User: What surface does this minibinder cover on its target, the antirestriction protein ArdA from Enterococcus?

Target sequence: MEKVFVENLHVRNQGNLKGDWFELPVSIDHMNRKLGLEDGDEHIITDFESPFPIGEYDDLEELNELAELLKDLPSGYKNNLAEIKDAFFSDIREAIEDYEEIIHLPEVYNDKDYGNHLVEEGLFEVPENLRSYIDEEALGRDCRFEGNIIYTEDGAFYK

Starting binder: RKIKRYRRAGPGAYIVVTYDEDTGEAVIRDQDGELLFEAPVSPEELRELIEIYREYVEEEERRR

Predicted starting complex, target first:
Amino acid sequence: MEKVFVENLHVRNQGNLKGDWFELPVSIDHMNRKLGLEDGDEHIITDFESPFPIGEYDDLEELNELAELLKDLPSGYKNNLAEIKDAFFSDIREAIEDYEEIIHLPEVYNDKDYGNHLVEEGLFEVPENLRSYIDEEALGRDCRFEGNIIYTEDGAFYK
Amino acid sequence: RKIKRYRRAGPGAYIVVTYDEDTGEAVIRDQDGELLFEAPVSPEELRELIEIYREYVEEEERRR
Repeated sequence: MEKVFVENLHVRNQGNLKGDWFELPVSIDHMNRKLGLEDGDEHIITDFESPFPIGEYDDLEELNELAELLKDLPSGYKNNLAEIKDAFFSDIREAIEDYEEIIHLPEVYNDKDYGNHLVEEGLFEVPENLRSYIDEEALGRDCRFEGNIIYTEDGAFYK
Repeated sequence: RKIKRYRRAGPGAYIVVTYDEDTGEAVIRDQDGELLFEAPVSPEELRELIEIYREYVEEEERRR
């Protein structure tokens, strides 16, 4: 569950604390009432708990939309969202919206696993009499350098 | 099952918290990937550790 700690900026600038945690998506009207924010008053995001880092002045309407889109993400993808964004996308919205462009290999954790995957799935064609001679780690490594794949604790992701 | 979450530690600074729901193991790293903590903990202990290391990272970044 994505959440942010939001403070009344005016109160913070006076050296005091008027803030609370809000789960995303947040009702901005509800948040404003709770924090004593009137029209034109500013807030600041001073903490978060989310699958990606959030900036102090990130737009809450955008964050609400992202939180809704996150509900469609497979858990392994969501758990590695920041790494996937850095590897394959320009920004976090693209990484969330275009998640179906990324292939998840949940049992592939390294070059050897990747090489074995390529042979077992027929993606790298090997005569049966040569199968036992394949250096799977070298194969996986070379294919990783020719393509774009990352390994995580939840398996591999590639585009 | 491991859950990875980011917590703010200051301007441009954060910690990355990984928690394994099956074993109770928590791993906390800073934004540079430096390991700060690794051990099994209860959820309540984890909340306290997150605040400790969030403040630690914030202070370290101010000294840079």

Reply: It covers an acidic strand and the following loop, Thr46 to Pro53, along with Glu56, Glu153 and a helical patch around Asn79 to Glu83. The binder lays its positively charged first strand alongside. All structures and outcomes here are computed, not measured. Each design is compared with the parent, the best one so far.

User: The binder's Val17, in its second strand, has no steady target contact. Would swapping the parent for V17A improve our hit?

Reply: No, it is a predicted setback, with no reliable docking. Contacts don't explain this, though valine may support the binder's sheet better than alanine.

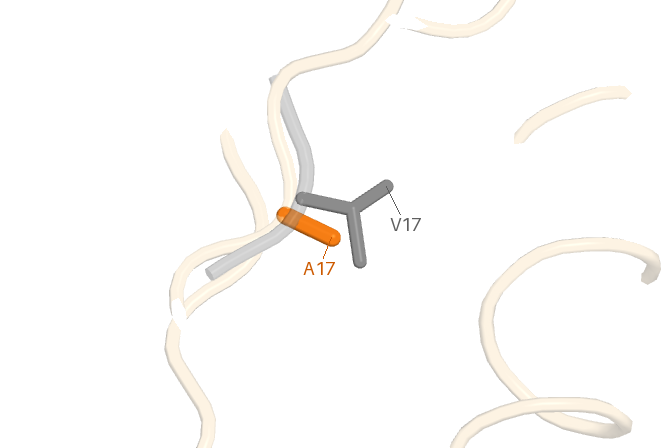
V17A, with no target residue near enough to draw; close-ups show old side chains in gray, new ones in orange and target residues in blue. Here and below, any dashes link polar atoms that lie close in one sampled model; the description keeps to bonds found in a majority of the models.

User: The binder's Tyr6, in the first strand, rests against the target's Phe48, Pro51, Phe52, Pro53 and Ala82 and pairs backbones with Ser50. What does Y6R do to binding strength?

Reply: Predicted strength decreases, and the binder's placement becomes uncertain. A charged side chain probably suits this nonpolar patch poorly.

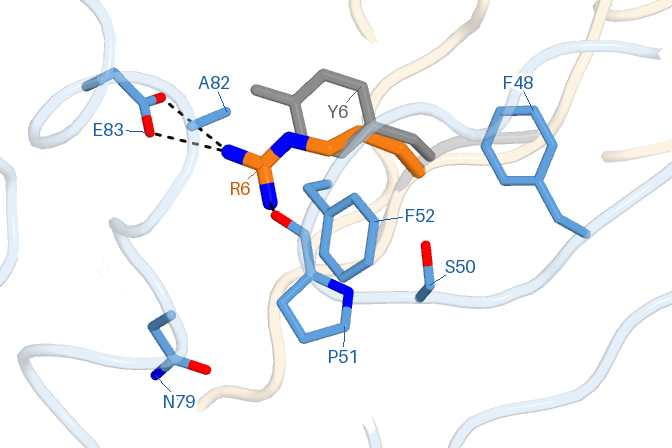
Y6R near the target's Phe48, Pro51 and Phe52.

User: Next door, Arg7 forms a salt bridge with the target's Asp47, hydrogen-bonds to Phe48's backbone and lies against Glu49. Is the binder improved by R7E?

Reply: It appears not; predicted binding worsens, with no dependable pose. Glutamate cannot make that salt bridge and is probably repelled by both acidic neighbors.

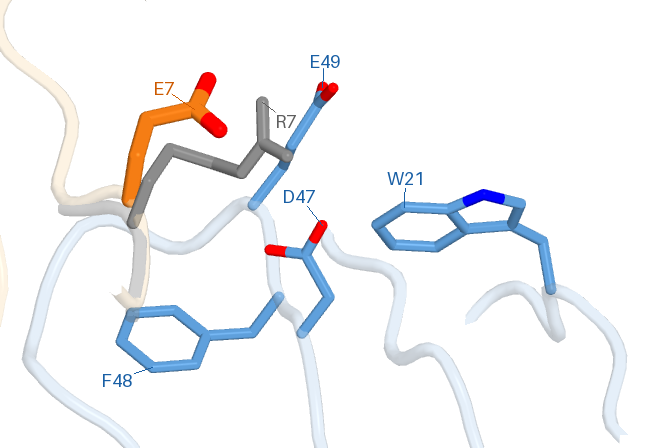
R7E beside the target's Asp47, Phe48 and Glu49.

User: Back at Tyr6, on the nonpolar patch, I was wondering whether Y6T makes a weaker binder.

Reply: Yes, weaker in the prediction, and again without a settled position. Threonine favors strands but is likely too short and polar to cover the patch.

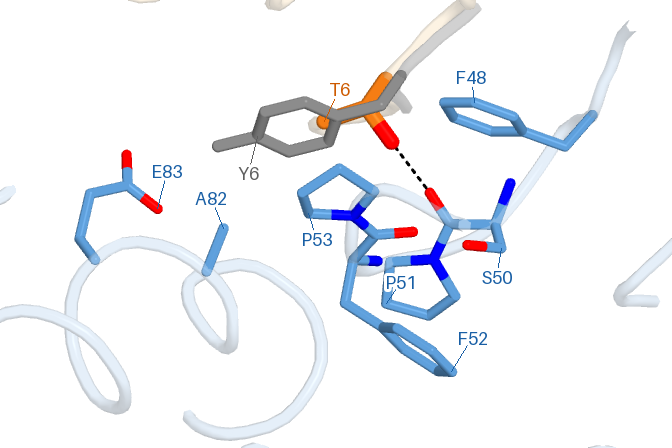
Y6T near the target's Phe48, Phe52 and Pro53.

User: Arg54, in the binder's helix, also forms a salt bridge with the target's Asp47. Would R54K be a better choice than the parent?

Reply: Yes, a large predicted improvement, and it becomes the parent. Lys54 makes the same salt bridge, so the contacts don't explain the gain. Its smaller charged tip may fit better at an aspartate shared with the binder's Arg7.

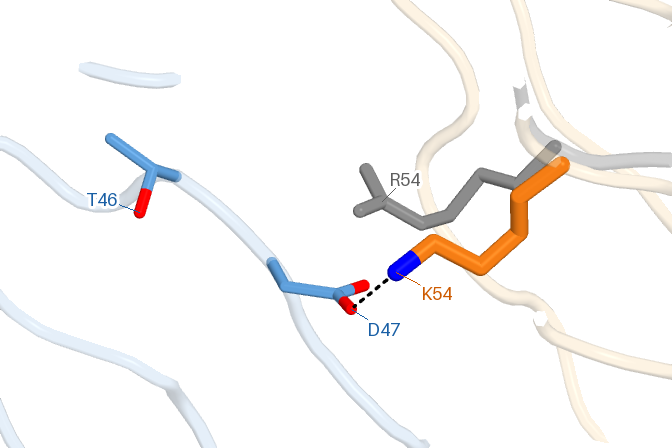
R54K beside the target's Thr46 and Asp47.

User: Tyr6 still spans the target's patch from Phe48 to Ala82. Identify the impact of Y6L.

Reply: Computed binding strength increases, so this edit is carried forward too. Leu6 keeps the backbone pairing with Ser50 and touches Pro51, Phe52 and Pro53, while the binder's Lys4 gains a hydrogen bond to the target's Asn80. A compact hydrophobic side chain may let the strand settle more comfortably.

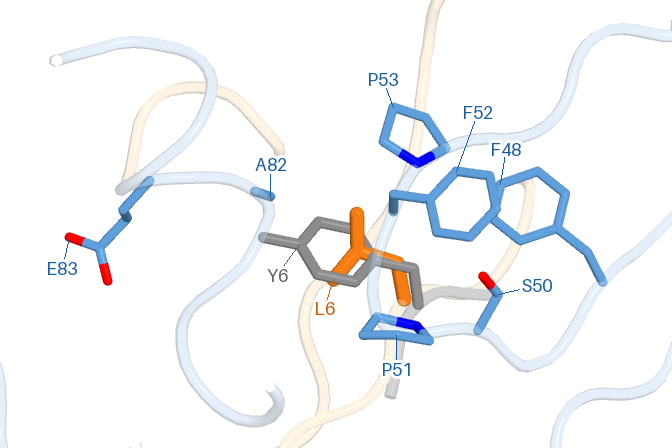
Y6L among the target's Ser50, Pro51, Phe52 and Pro53.

User: Tyr14, in the binder's second strand, leans on the target's Pro53. Does Y14V improve the binder?

Reply: It appears not; predicted binding worsens sharply, and no trustworthy pose emerges. Aromatic rings stack well against proline, and valine probably cannot reach far enough to substitute.

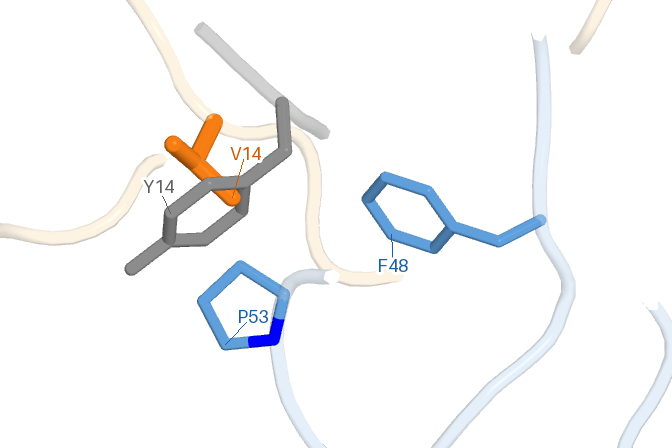
Y14V, laid onto the parent's pose, near the target's Phe48 and Pro53.

User: The binder's Lys54 pairs with the target's Asp47. Might K54R weaken binding?

Reply: Yes, the modelled binder is much weaker, although arginine retains the salt bridge. The preference for lysine thus holds with either tyrosine or leucine at position 6, and charge alone cannot account for it.

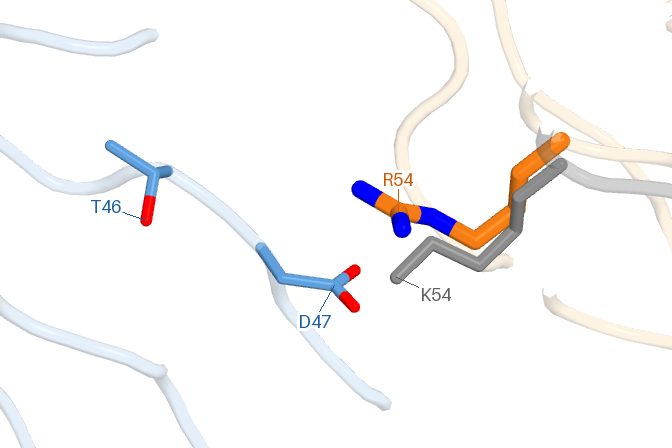
K54R next to the target's Thr46 and Asp47.

User: Leu6 touches the target's Pro51, Phe52 and Pro53 and pairs with Ser50. Would switching to L6F improve our hit?

Reply: No, it is a large predicted setback. Phe6 keeps those contacts and adds Phe48 and Ala82, but the binder's Lys4 loses its hydrogen bond to the target's Asn80. As with tyrosine, the ring touches more yet fares worse than leucine, perhaps because its bulk shifts the strand.

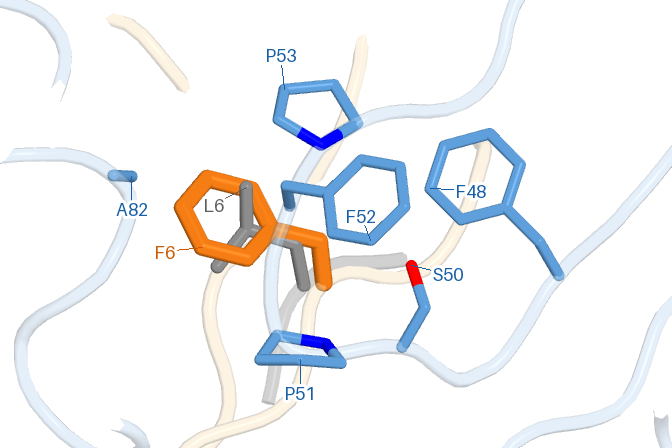
L6F among the target's Phe48, Phe52, Pro53 and Ala82.

User: Near the start of the binder, Lys2 has a salt bridge to the target's Glu153 and a backbone hydrogen bond to Asn79. What is the impact of K2S?

Reply: Predicted strength is essentially unaffected, so the parent stays. Ser2 keeps the backbone bond but loses the salt bridge, and the binder's Arg5 moves away from the target's Ser50 and Lys78. This peripheral charge pair seems to contribute little.

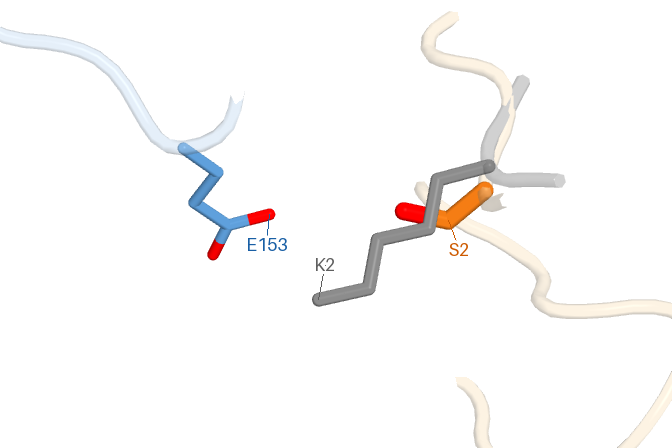
K2S near the target's Glu153.

User: The binder's Arg8 lies across the target's Thr46, Asp47, Phe48 and Glu56, with a backbone hydrogen bond to Asp47 and a salt bridge to Glu56. Is R8Y an improvement?

Reply: It appears not; computed binding is far worse. Tyr8 touches the same residues and hydrogen-bonds to Glu56, but the salt bridge and backbone bond disappear, as does a contact between the binder's Arg7 and the target's Trp21. A neutral hydroxyl seems a poor replacement for charge here.

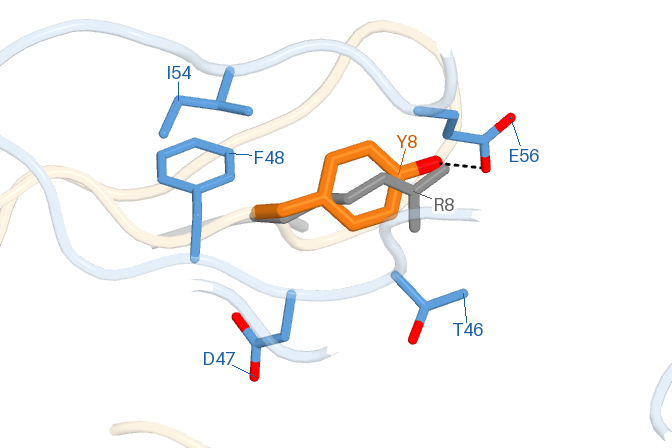
R8Y beside the target's Thr46, Asp47, Phe48 and Glu56.

User: Could you tell me whether L6N, replacing the leucine against the target's Pro51 to Pro53, makes a weaker binder?

Reply: Yes, a much weaker one is predicted. Asn6 keeps the strand pairing, touches Phe48, Phe52 and Pro53, and adds hydrogen bonds to the backbone of Ser50 and Pro51. Those probably fail to repay the cost of taking an amide out of water and into a nonpolar patch.

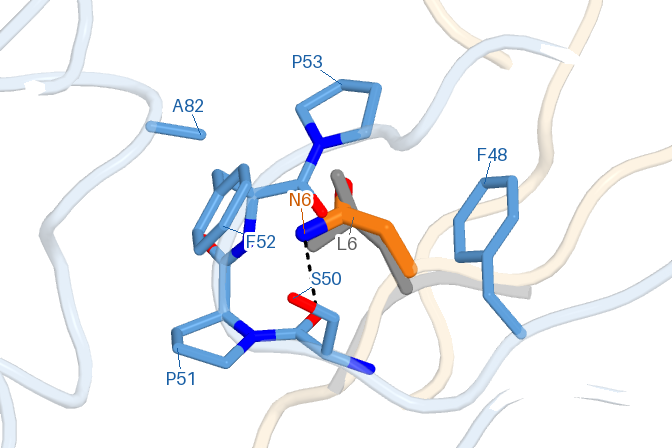
L6N near the target's Phe48, Ser50, Pro51 and Phe52.

User: The binder's Arg5 rests on the target's Glu49 and Ser50, close to the like-charged Lys78. Would trading the parent for R5Y help?

Reply: Yes, it is a predicted improvement and the new parent. Tyr5 lies against Glu49, although the binder's Lys2 and Lys4 lose their backbone hydrogen bonds to the target's Asn79. The ring may cover the glutamate's carbon chain well, and relief of repulsion from Lys78 could contribute.

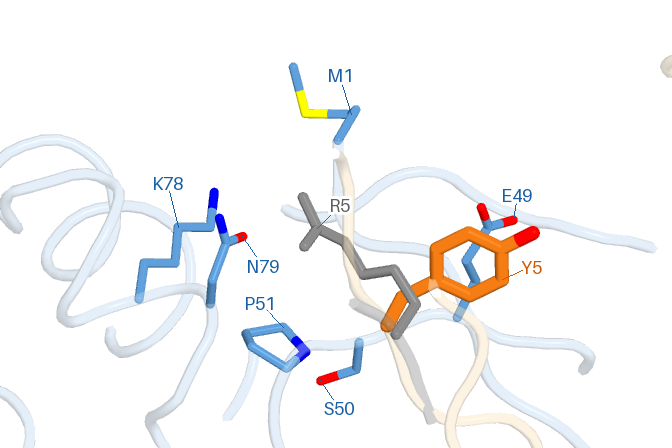
R5Y near the target's Glu49, Ser50 and Lys78.

User: With Tyr5 against the target's Glu49, how does Y5L affect binding strength?

Reply: Predicted strength decreases. Leu5 only grazes Glu49 and Ser50, though the binder's Arg7 gains a salt bridge to Glu49. Leucine is also uncharged, so tyrosine's advantage over it likely comes from the broad ring.

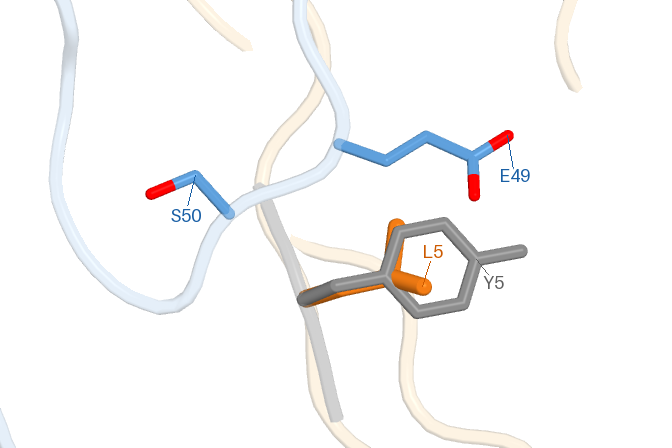
Y5L beside the target's Glu49 and Ser50.

User: In this parent, Leu6 touches the target's Phe48 as well as Pro51 to Pro53, and pairs with Ser50. Is the binder improved by L6I?

Reply: It appears not; modelled binding worsens. Ile6 makes the same contacts, but the binder's Arg8 loses touch with the target's Thr46. Branching nearer the backbone may nudge the strand, which suggests that shape matters alongside hydrophobicity.

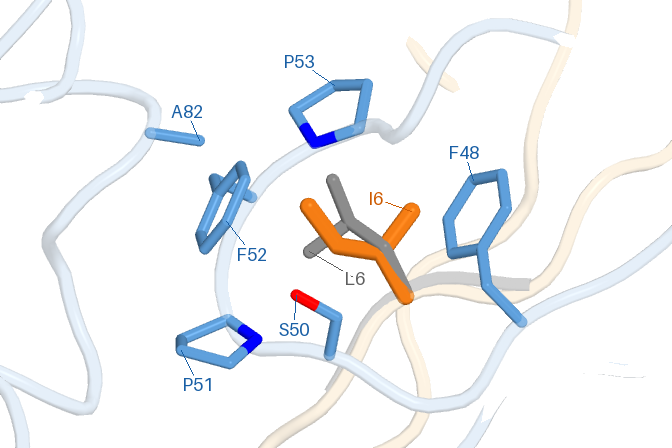
L6I among the target's Phe48, Pro51, Phe52 and Pro53.

User: Glu48, in the binder's helix, has no lasting target contact. I was wondering whether E48A weakens binding.

Reply: Not weaker, just about equivalent in the prediction, and the parent stays. Ala48 makes no steady contact either, and alanine generally sits well in helices.

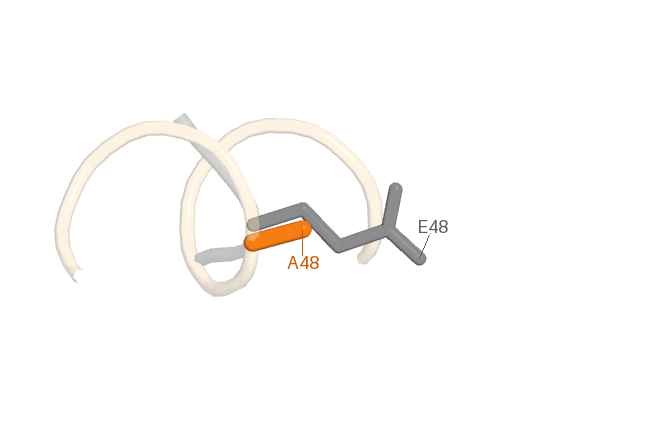
E48A, with no target residue close enough to draw.

User: Glu38, in the binder's fourth strand, also lacks a steady contact. Would adopting E38R improve our hit?

Reply: No, it is predicted to be a lateral change, so it is not kept. Arg38 merely brushes the target's Glu153, probably too loosely for the opposite charges to matter.

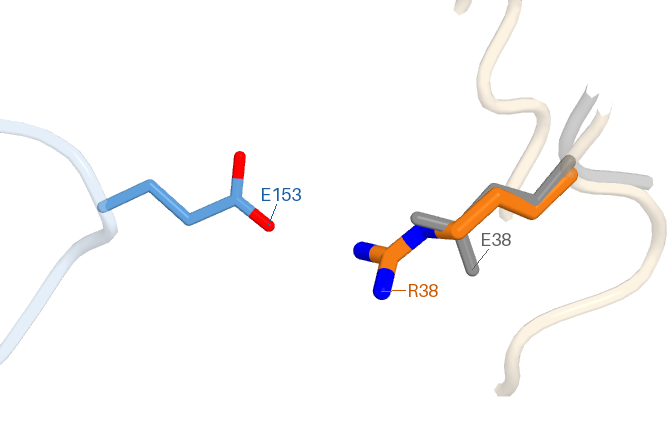
E38R near the target's Glu153.

User: In the parent, Lys4 only skims the target's Asn79, Asn80 and Glu83. Identify the impact of K4R.

Reply: Predicted strength is about unchanged, and the parent stays. Arg4 lies against Asn79, hydrogen-bonds to it and to Asn80, and forms salt bridges with Glu153 and Asp154. The binder's Lys2 also regains its backbone bond to Asn79. These polar contacts may gain little over the interactions with water that they replace.

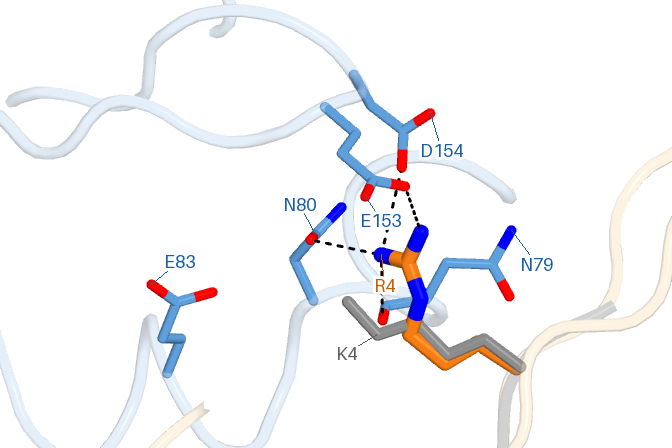
K4R among the target's Asn79, Asn80, Glu153 and Asp154.

User: Which design comes out best overall?

Reply: The one carrying R5Y/Y6L/R54K, which is predicted to bind far better than the start and has a confidently modelled interface.

Its sequence: RKIKYLRRAGPGAYIVVTYDEDTGEAVIRDQDGELLFEAPVSPEELRELIEIYKEYVEEEERRR

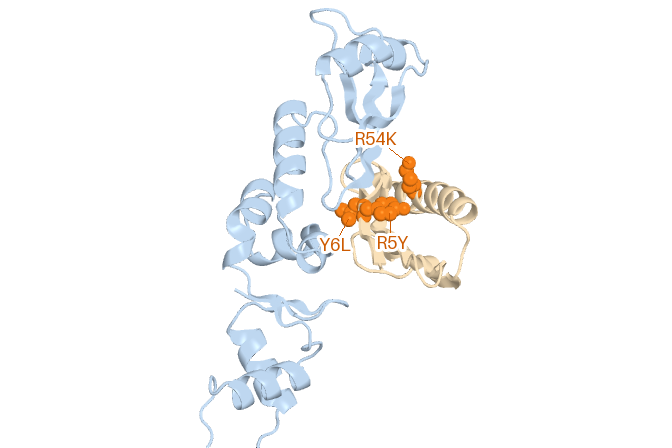
The final complex, with the target in pale blue, the binder in pale orange and side chains that differ from the start as orange spheres.

User: So what does this target want from a binder?

Reply: The predictions favor a strand that pairs with the target's Ser50, with binder positions 5 to 8 carrying the interface. Position 5 does best with tyrosine against Glu49. Position 6 prefers leucine on the patch formed by Phe48 and Pro51 to Pro53, ahead of the aromatic, polar, charged and beta-branched residues tried. Arginines at 7 and 8 suit the target's Asp47 and Glu56. Beyond that strand, the predictions favor tyrosine at 14 against Pro53 and lysine rather than arginine at 54 against Asp47.

They argue against putting an acid at 7, giving up the charge at 8, or shrinking the binder's Tyr14 or Val17, even though the valine has no steady target contact. The edits at binder positions 2, 4, 38 and 48 make little predicted difference, so fit along the central strand looks more valuable than extra polar contacts at the rim.